The starting design was an antibody Fv directed at a bacterial YjdM C-terminal domain-containing protein, and the model could not settle on where it sat. All structures and changes in binding described here were computed, and none was measured. Numbering runs sequentially along each chain, and residues not labelled heavy-chain or light-chain are the target's.

Target: MSKKKNFDEEDESKFAVYDSNGTLLAEGDTVLIIKDLKVKGGGTLKRGTKIKGIRLSDGAEGVLGNADGMKGLSIRAEYVKKA

Starting design: VH: QVQLQQSGDDLVKPGASVKLSCKASGYDFLFYYIDWIKQRPGQGLEWIGRILPDIDLTYYNEIFKGKATLTVDISSSTAYIQLSSLSSEDSAVYFCAREREGSYALAYWGQGTSVTVSS VL: DIQMTQSPASLSASVGETVTITCRTSGDVYRGLAWYQQKQGKSPQLLVYNAKKLADGVPSRFSGSGSVTQYTLKISSLQPEDFGNYYCQHYTINTSTFGGGTKVEIK

Computed backbone of the complex, before any changes:
């Protein structure tokens, strides 16, 4: 019986995501959209929209959340600022 | 397919300025960073900075502030680097590169432009 | 500012050998790390991004591993086309730093 896979999962480091002002973001933060953004599926996130309770990922579109009835948003950190 | 076509090599005098170009094609120019990288002969890679055309957002390596200026022309899908007050230390190959989808890693590279500063 | 220490600076190996290149960082880089290959007179080519993800079209004999402050590129079963220079790169939204490079030469 092998449990060695847990070391690889435990070795994963935390990633850092900075907003458009260079402010470090944390999971659960609220951010504001700084310009109108087209969303997959045809909707638009308007400038000033708040995304509450964000999650973070290690990709270039590393700000994850829901807003304006849209779910599963993935947004570049350059387009948000910490509220 | 993503392509980055860089301007031809330059021979310049000390104290002058030069402006190098990087014409992008095959993708939406607005939504991806273009990075600039310096490589002196026989040396490693040195990051200069990056620019996001959509919002004209730039970030610079601190040692290149005052030396390099990054700009874009959206209508021609072209990124530029201007190097000022040239000295022999500025003789190098300069690359432009575009980030990968979903990462800041540099997936697409121009062919490089050689700048030679001679007195 | 994150300092990058890449080792070794050079190595010699035969076709078919496995080689390992290491990149150490002065602080946690949160898997914001890539590996590049550069052959003489050519532009760099992306091999691995986000520490462990293989770039499109890169042979599976290349692999990335590591976390926090130590990252490794492994080249299994070295081929003639794998000789050249290798660079690690740390990146965030607003910074990027390359390692000093590793020259991989034929023994």
């Amino acid at each position: 019986m092998s449990k060695k896979k847990n070391f690889d999962e435990e070795d994963e480091s935390k990633f850092a995501v900075y907003d458009s002002n260079g402010t470090l973001l944390a999971e659960g933060d609220t951010v504001l959209i700084i310009k109108d953004l087209k969303v997959k599926g045809g909707g638009t996130l308007k400038r000033g929209t708040k995304i509450k309770g964000i999650r973070l990922s290690d990709g270039a579109e590393g700000v994850l959340g829901n807003a304006d009835g849209m779910k599963g948003l993935s947004i570049r950190a350059e387009y948000v600022k910490k509220a | 397919q993503v392509q980055l076509q860089q301007s031809g090599d330059d021979l310049v005098k000390p104290g002058a300025s030069v402006k190098l170009s990087c014409k992008a094609s095959g993708y939406d120019f607005l939504f991806y960073y273009i990075d600039w990288i310096k490589q002196r002969p026989g040396q490693g890679l040195e990051w200069i900075g990056r620019i996001l055309p959509d919002i004209d957002l730039t970030y610079y390596n601190e040692i290149f502030k005052g030396k390099a200026t990054l700009t874009v022309d959206i209508s021609s899908s072209t990124a530029y680097i201007q190097l000022s007050s040239l000295s022999s230390e500025d003789s190098a190959v300069y690359f432009c590169a575009r980030e990968r989808e979903g990462s800041y890693a540099l997936a697409y590279w121009g062919q490089g432009t050689s700048v030679t500063v001679s007195s | 500012d994150i300092q990058m220490t890449q080792s070794p600076a050079s190595l010699s190996a035969s076709v078919g050998e496995t080689v390992t290149i290491t990149c150490r960082t002065s602080g946690d880089v949160y898997r914001g790390l890539a590996w590049y290959q550069q052959k003489q007179g050519k532009s760099p080519q992306l091999l691995v991004y986000n520490a462990k993800k293989l770039a499109d079209g890169v042979p599976s004999r290349f692999s990335g591993s590591g976390s926090v402050t130590q990252y490794t590129l492994k080249i299994s079963s070295l081929q003639p086309e794998d000789f050249g220079n290798y660079y690690c790169q740390h990146y965030t939204i607003n910074t990027s730093t390359f390692g000093g490079g590793t020259k991989v030469e034929i023994k």

The first candidate was heavy-chain G102V in CDR-H3, where the glycine had no assignable contacts. It came out behind in the prediction. Its placement was just as uncertain, leaving no structural explanation.

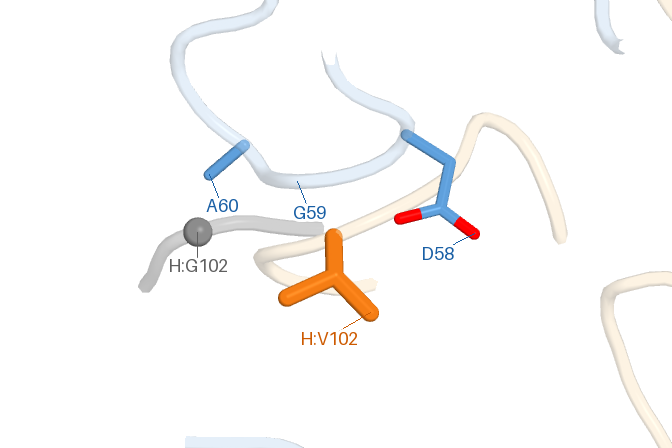
Heavy-chain G102V near D58, G59 and A60, with the old side chain gray, the new one orange and target residues blue. Here and below, any dashes link polar atoms that lie close in one sampled model; the description keeps to bonds found in a majority of the models.

Heavy-chain Y104W enlarged an aromatic residue in the same loop, also without known partners. This was computed to be unfavorable, and the binding mode remained unresolved.

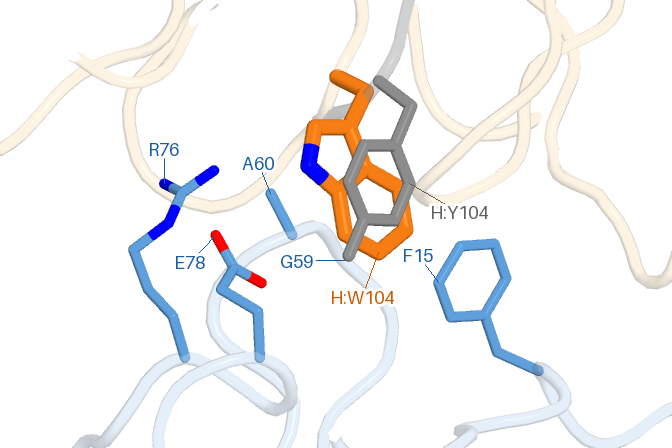
Heavy-chain Y104W with F15, A60, R76 and E78.

Heavy-chain D54R + light-chain R31K reversed a charge in CDR-H2 and exchanged one in CDR-L1, neither at a defined contact. The pair was less likely to bind, by the model. No reliable placement emerged to show why.

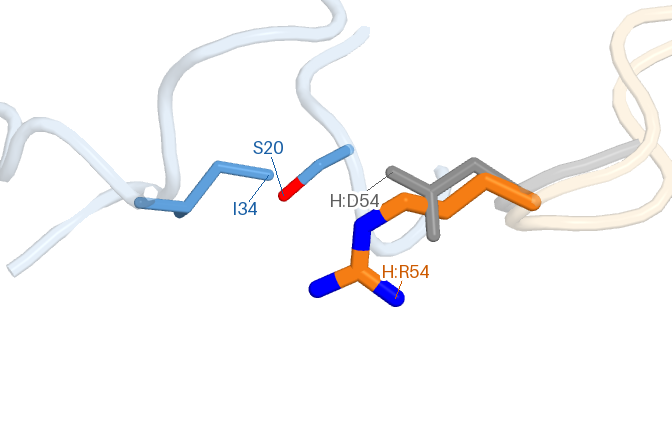
Heavy-chain D54R with S20 and I34.

Heavy-chain Y33F + D54Q removed a hydroxyl from CDR-H1 and a negative charge from CDR-H2, again with no established contacts. The pair was predicted to stabilize the complex greatly and became the incumbent. The Fv now had a well-defined position: heavy-chain F33 lay against R76 and E78, while heavy-chain Q54 touched L37 and K38 and hydrogen-bonded to the K38 backbone and Y79. Glutamine's longer reach and ability to donate hydrogen bonds may have suited this site, but the two substitutions were never separated.

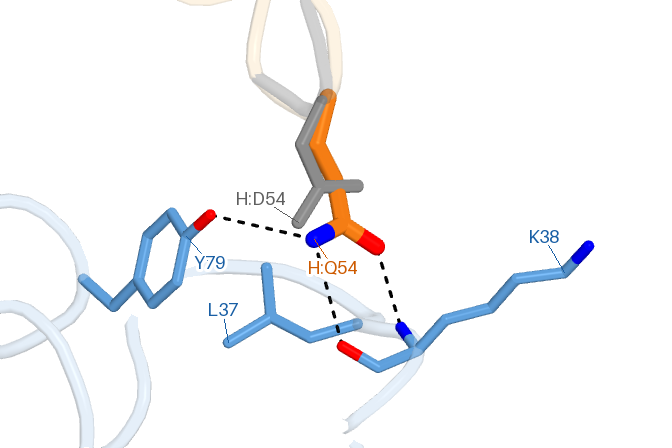
Heavy-chain D54Q with L37, K38 and Y79.

Heavy-chain E99H + Y104F altered two CDR-H3 contacts. The glutamate had formed a salt bridge with R76, and the tyrosine had rested on A60 and hydrogen-bonded to E78. The candidate fell far behind the incumbent in the prediction and lost its defined placement. Histidine lacks the negative charge and phenylalanine the hydroxyl, so either loss could have been responsible.

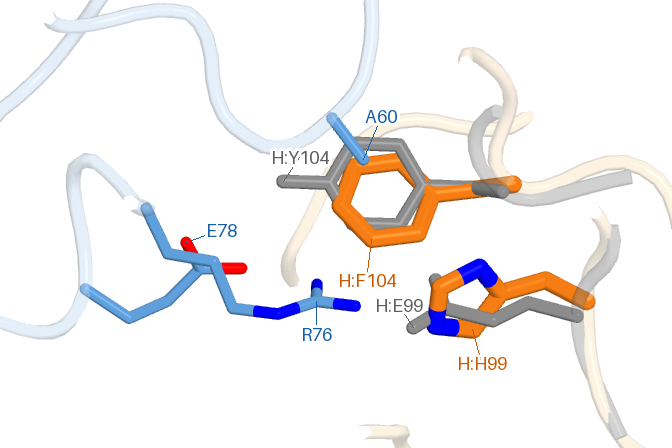
Heavy-chain E99H + Y104F with A60, R76 and E78.

In heavy-chain F31Y + Q54L, the phenylalanine had lain along K38, V39 and K40 with a backbone hydrogen bond to R76, and the glutamine had bonded to K38 and Y79. The combination was predicted to be very harmful, and the model could no longer position the Fv. Leucine cannot make the glutamine's side-chain hydrogen bonds, though the added hydroxyl may also have fitted poorly.

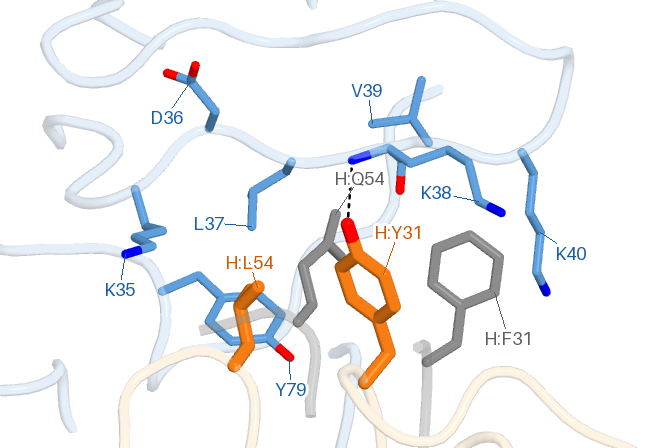
Heavy-chain F31Y + Q54L with the K35 to K40 stretch and Y79.

Heavy-chain E99D + light-chain I93L shortened the salt-bridge partner of R76 and reshaped a CDR-L3 side chain that touched E78. Conservative as both were, they were computed to be strongly unfavorable together, with no dependable binding mode. Aspartate may have been too short to reach R76, but the leucine could have contributed.

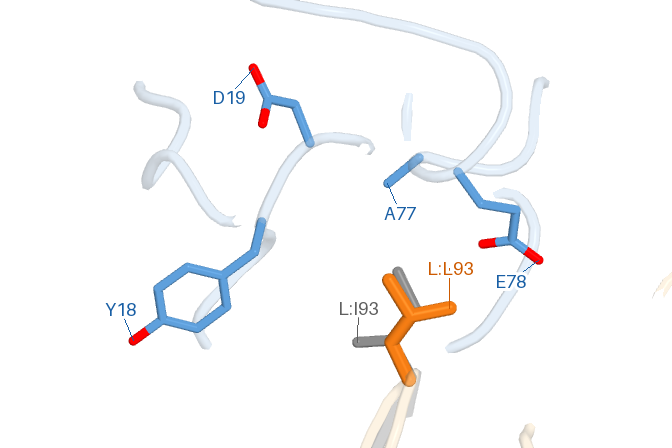
Light-chain I93L with Y18, D19, A77 and E78.

Heavy-chain E99Y changed only the glutamate paired with R76. It was predicted to destabilize the complex severely, and the placement became uncertain. This isolated the position's importance: a bulky neutral ring apparently could not stand in for the carboxylate.

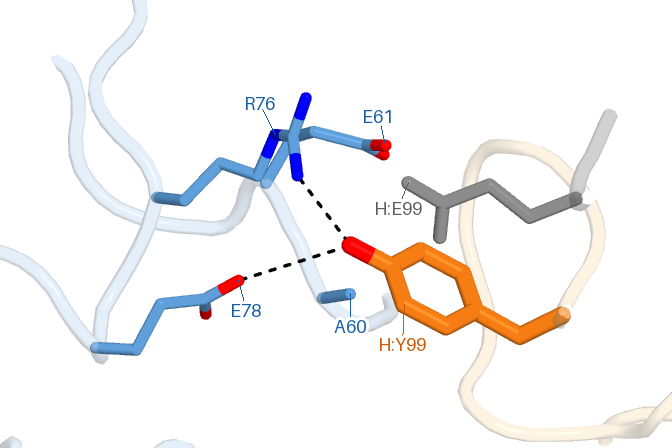
Heavy-chain E99Y with A60, E61, R76 and E78.

Heavy-chain L52F + G102P replaced a CDR-H2 leucine nestled against R76 and Y79 and a glycine whose backbone hydrogen-bonded to that of A60. By the model, the result was much less likely to bind and had no settled orientation. The phenyl ring may have crowded the interface, or proline, which restricts the backbone and lacks an amide hydrogen, may have disrupted the loop.

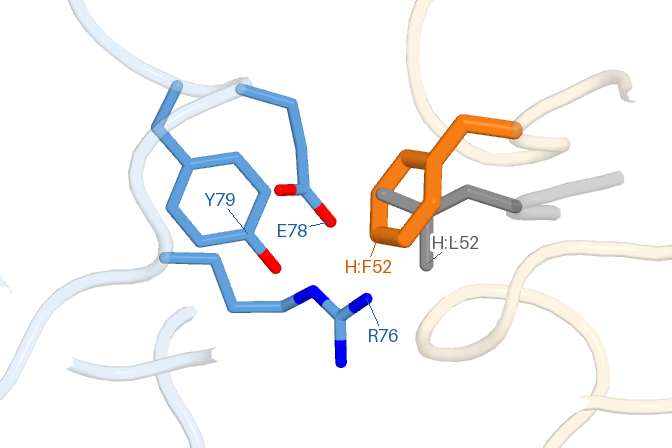
Heavy-chain L52F with R76, E78 and Y79.

Heavy-chain E101Y + Y104W removed a glutamate that paired with K40 but sat near the like-charged E61, along with the tyrosine contacting A60 and E78. The prediction put this candidate far behind, without a trustworthy placement. Two larger rings may have overfilled the site. The tryptophan had also been computed to be unfavorable alone, although in the unresolved starting design.

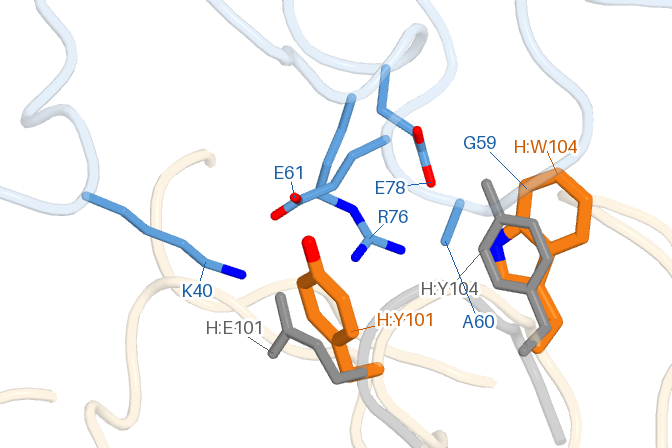
Heavy-chain E101Y + Y104W with K40, A60, E61, R76 and E78.

Heavy-chain E99R reversed the charge facing R76. It was predicted to be harmful, though less so than tyrosine there, and the Fv kept a defined position. The arginine formed a salt bridge with E61 but pressed against the like-charged R76. Elsewhere, heavy-chain L52 reached E78, heavy-chain Y59 bonded to the S20 backbone and light-chain R31 paired with D11, while heavy-chain F31 lost V39 and K40 and heavy-chain Y32 lost its packing on K40. The new contacts seemingly compensated only in part for the original salt bridge.

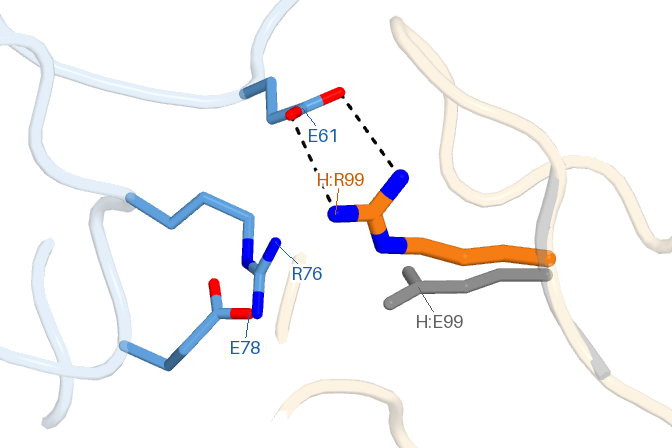
Heavy-chain E99R with E61, R76 and E78.

Light-chain Y30E put an acid in place of a CDR-L1 ring lying against K14 and F15. It was computed to be unfavorable. The glutamate still touched K14, without forming a salt bridge, and lost F15, suggesting that this patch favored aromatic packing over an opposing charge.

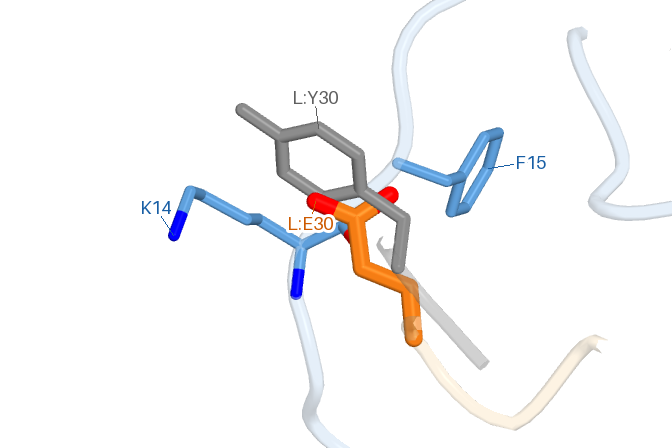
Light-chain Y30E with K14 and F15.

Light-chain I93A trimmed the isoleucine that touched E78. This was predicted to be helpful and was carried into the incumbent. The alanine only grazed E78, so removing hydrophobic bulk beside a carboxylate may have eased crowding or let the charge stay better solvated.

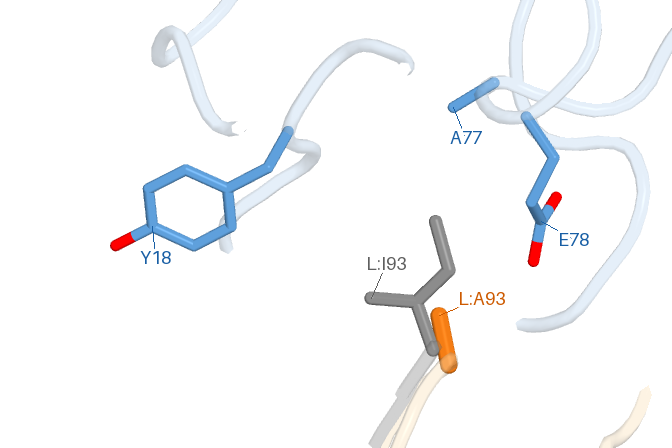
Light-chain I93A with Y18, A77 and E78.

Heavy-chain E101D + G102L shortened the glutamate between K40 and E61 and added a side chain to the glycine bonded to A60. The pair was predicted to be harmless but offered no gain, and the incumbent stayed. The aspartate made no persistent contact, while the leucine kept the backbone bond and added packing against E61. Losing the K40 salt bridge may have been offset by that packing and by less repulsion from E61.

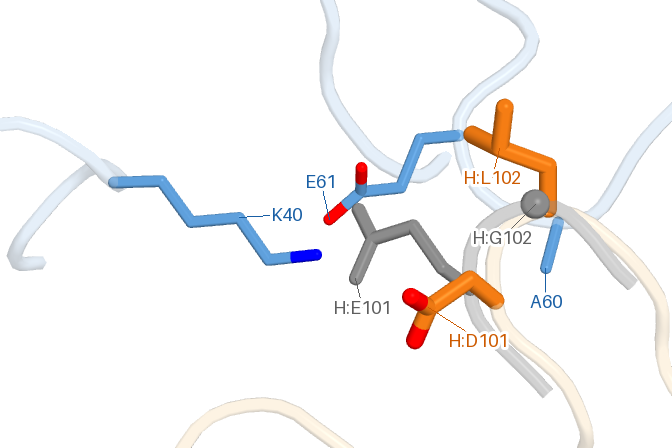
Heavy-chain E101D + G102L with K40, A60 and E61.

Light-chain T95L replaced a CDR-L3 threonine that had no lasting contact with the target. It came out far ahead in the prediction and became the incumbent. The leucine made no lasting contact either, but heavy-chain I55 gained packing against I34 and a backbone hydrogen bond to K35, and heavy-chain Y59 bonded to the S20 backbone. The effect was presumably indirect, perhaps through loop shape or the packing between the two variable domains.

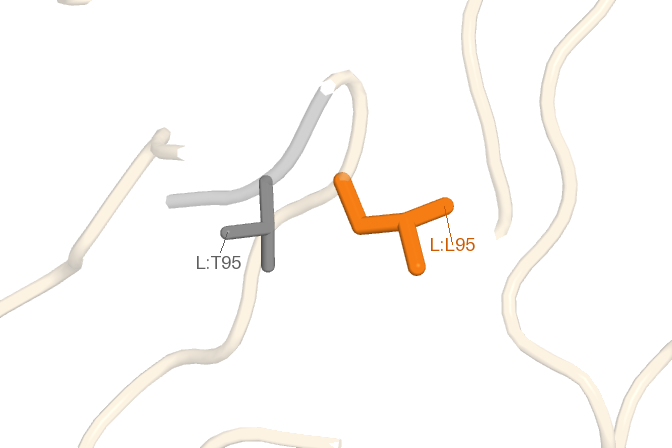
Light-chain T95L, with no target residue close enough to be drawn.

The best design therefore carried heavy-chain Y33F + D54Q and light-chain I93A + T95L. It had a well-defined modelled interface and was far more likely to bind than the start, by the model.

Final design: VH: QVQLQQSGDDLVKPGASVKLSCKASGYDFLFYFIDWIKQRPGQGLEWIGRILPQIDLTYYNEIFKGKATLTVDISSSTAYIQLSSLSSEDSAVYFCAREREGSYALAYWGQGTSVTVSS VL: DIQMTQSPASLSASVGETVTITCRTSGDVYRGLAWYQQKQGKSPQLLVYNAKKLADGVPSRFSGSGSVTQYTLKISSLQPEDFGNYYCQHYTANLSTFGGGTKVEIK

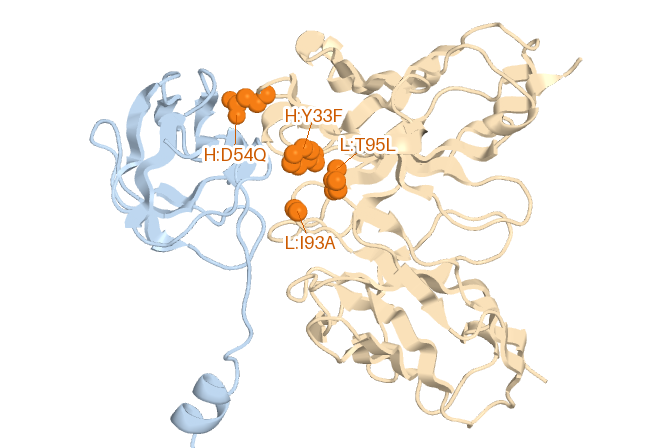
The final complex, with the target pale blue, the binder pale orange and the substituted side chains as orange spheres.

The predictions favored an interface centered on R76, E78 and Y79. R76 was best met by glutamate at heavy-chain 99, with heavy-chain F33 and L52 packed against it. Heavy-chain Y104 supplied a hydrogen bond to E78, and heavy-chain Q54 bridged Y79 and the K38 backbone, although the evidence for glutamine came only from paired substitutions. Aromatic residues covered the flanks, heavy-chain F31 along K38 to K40 and light-chain Y30 along K14 to A16. In CDR-L3, the model preferred a small residue at light-chain 93, which ended up against Y18, and leucine at light-chain 95 despite its lack of direct contact.

Heavy-chain 101 and 102 tolerated one joint change, so the K40 salt bridge appeared negotiable. The predictions argued most clearly against replacing heavy-chain E99 with a bulky neutral or positive residue, and against trading the ring at light-chain 30 for an acid. With less certainty, they also discouraged larger rings at heavy-chain 52 and 104, proline at heavy-chain 102, and removing the hydrogen-bonding groups of heavy-chain Q54 and Y104.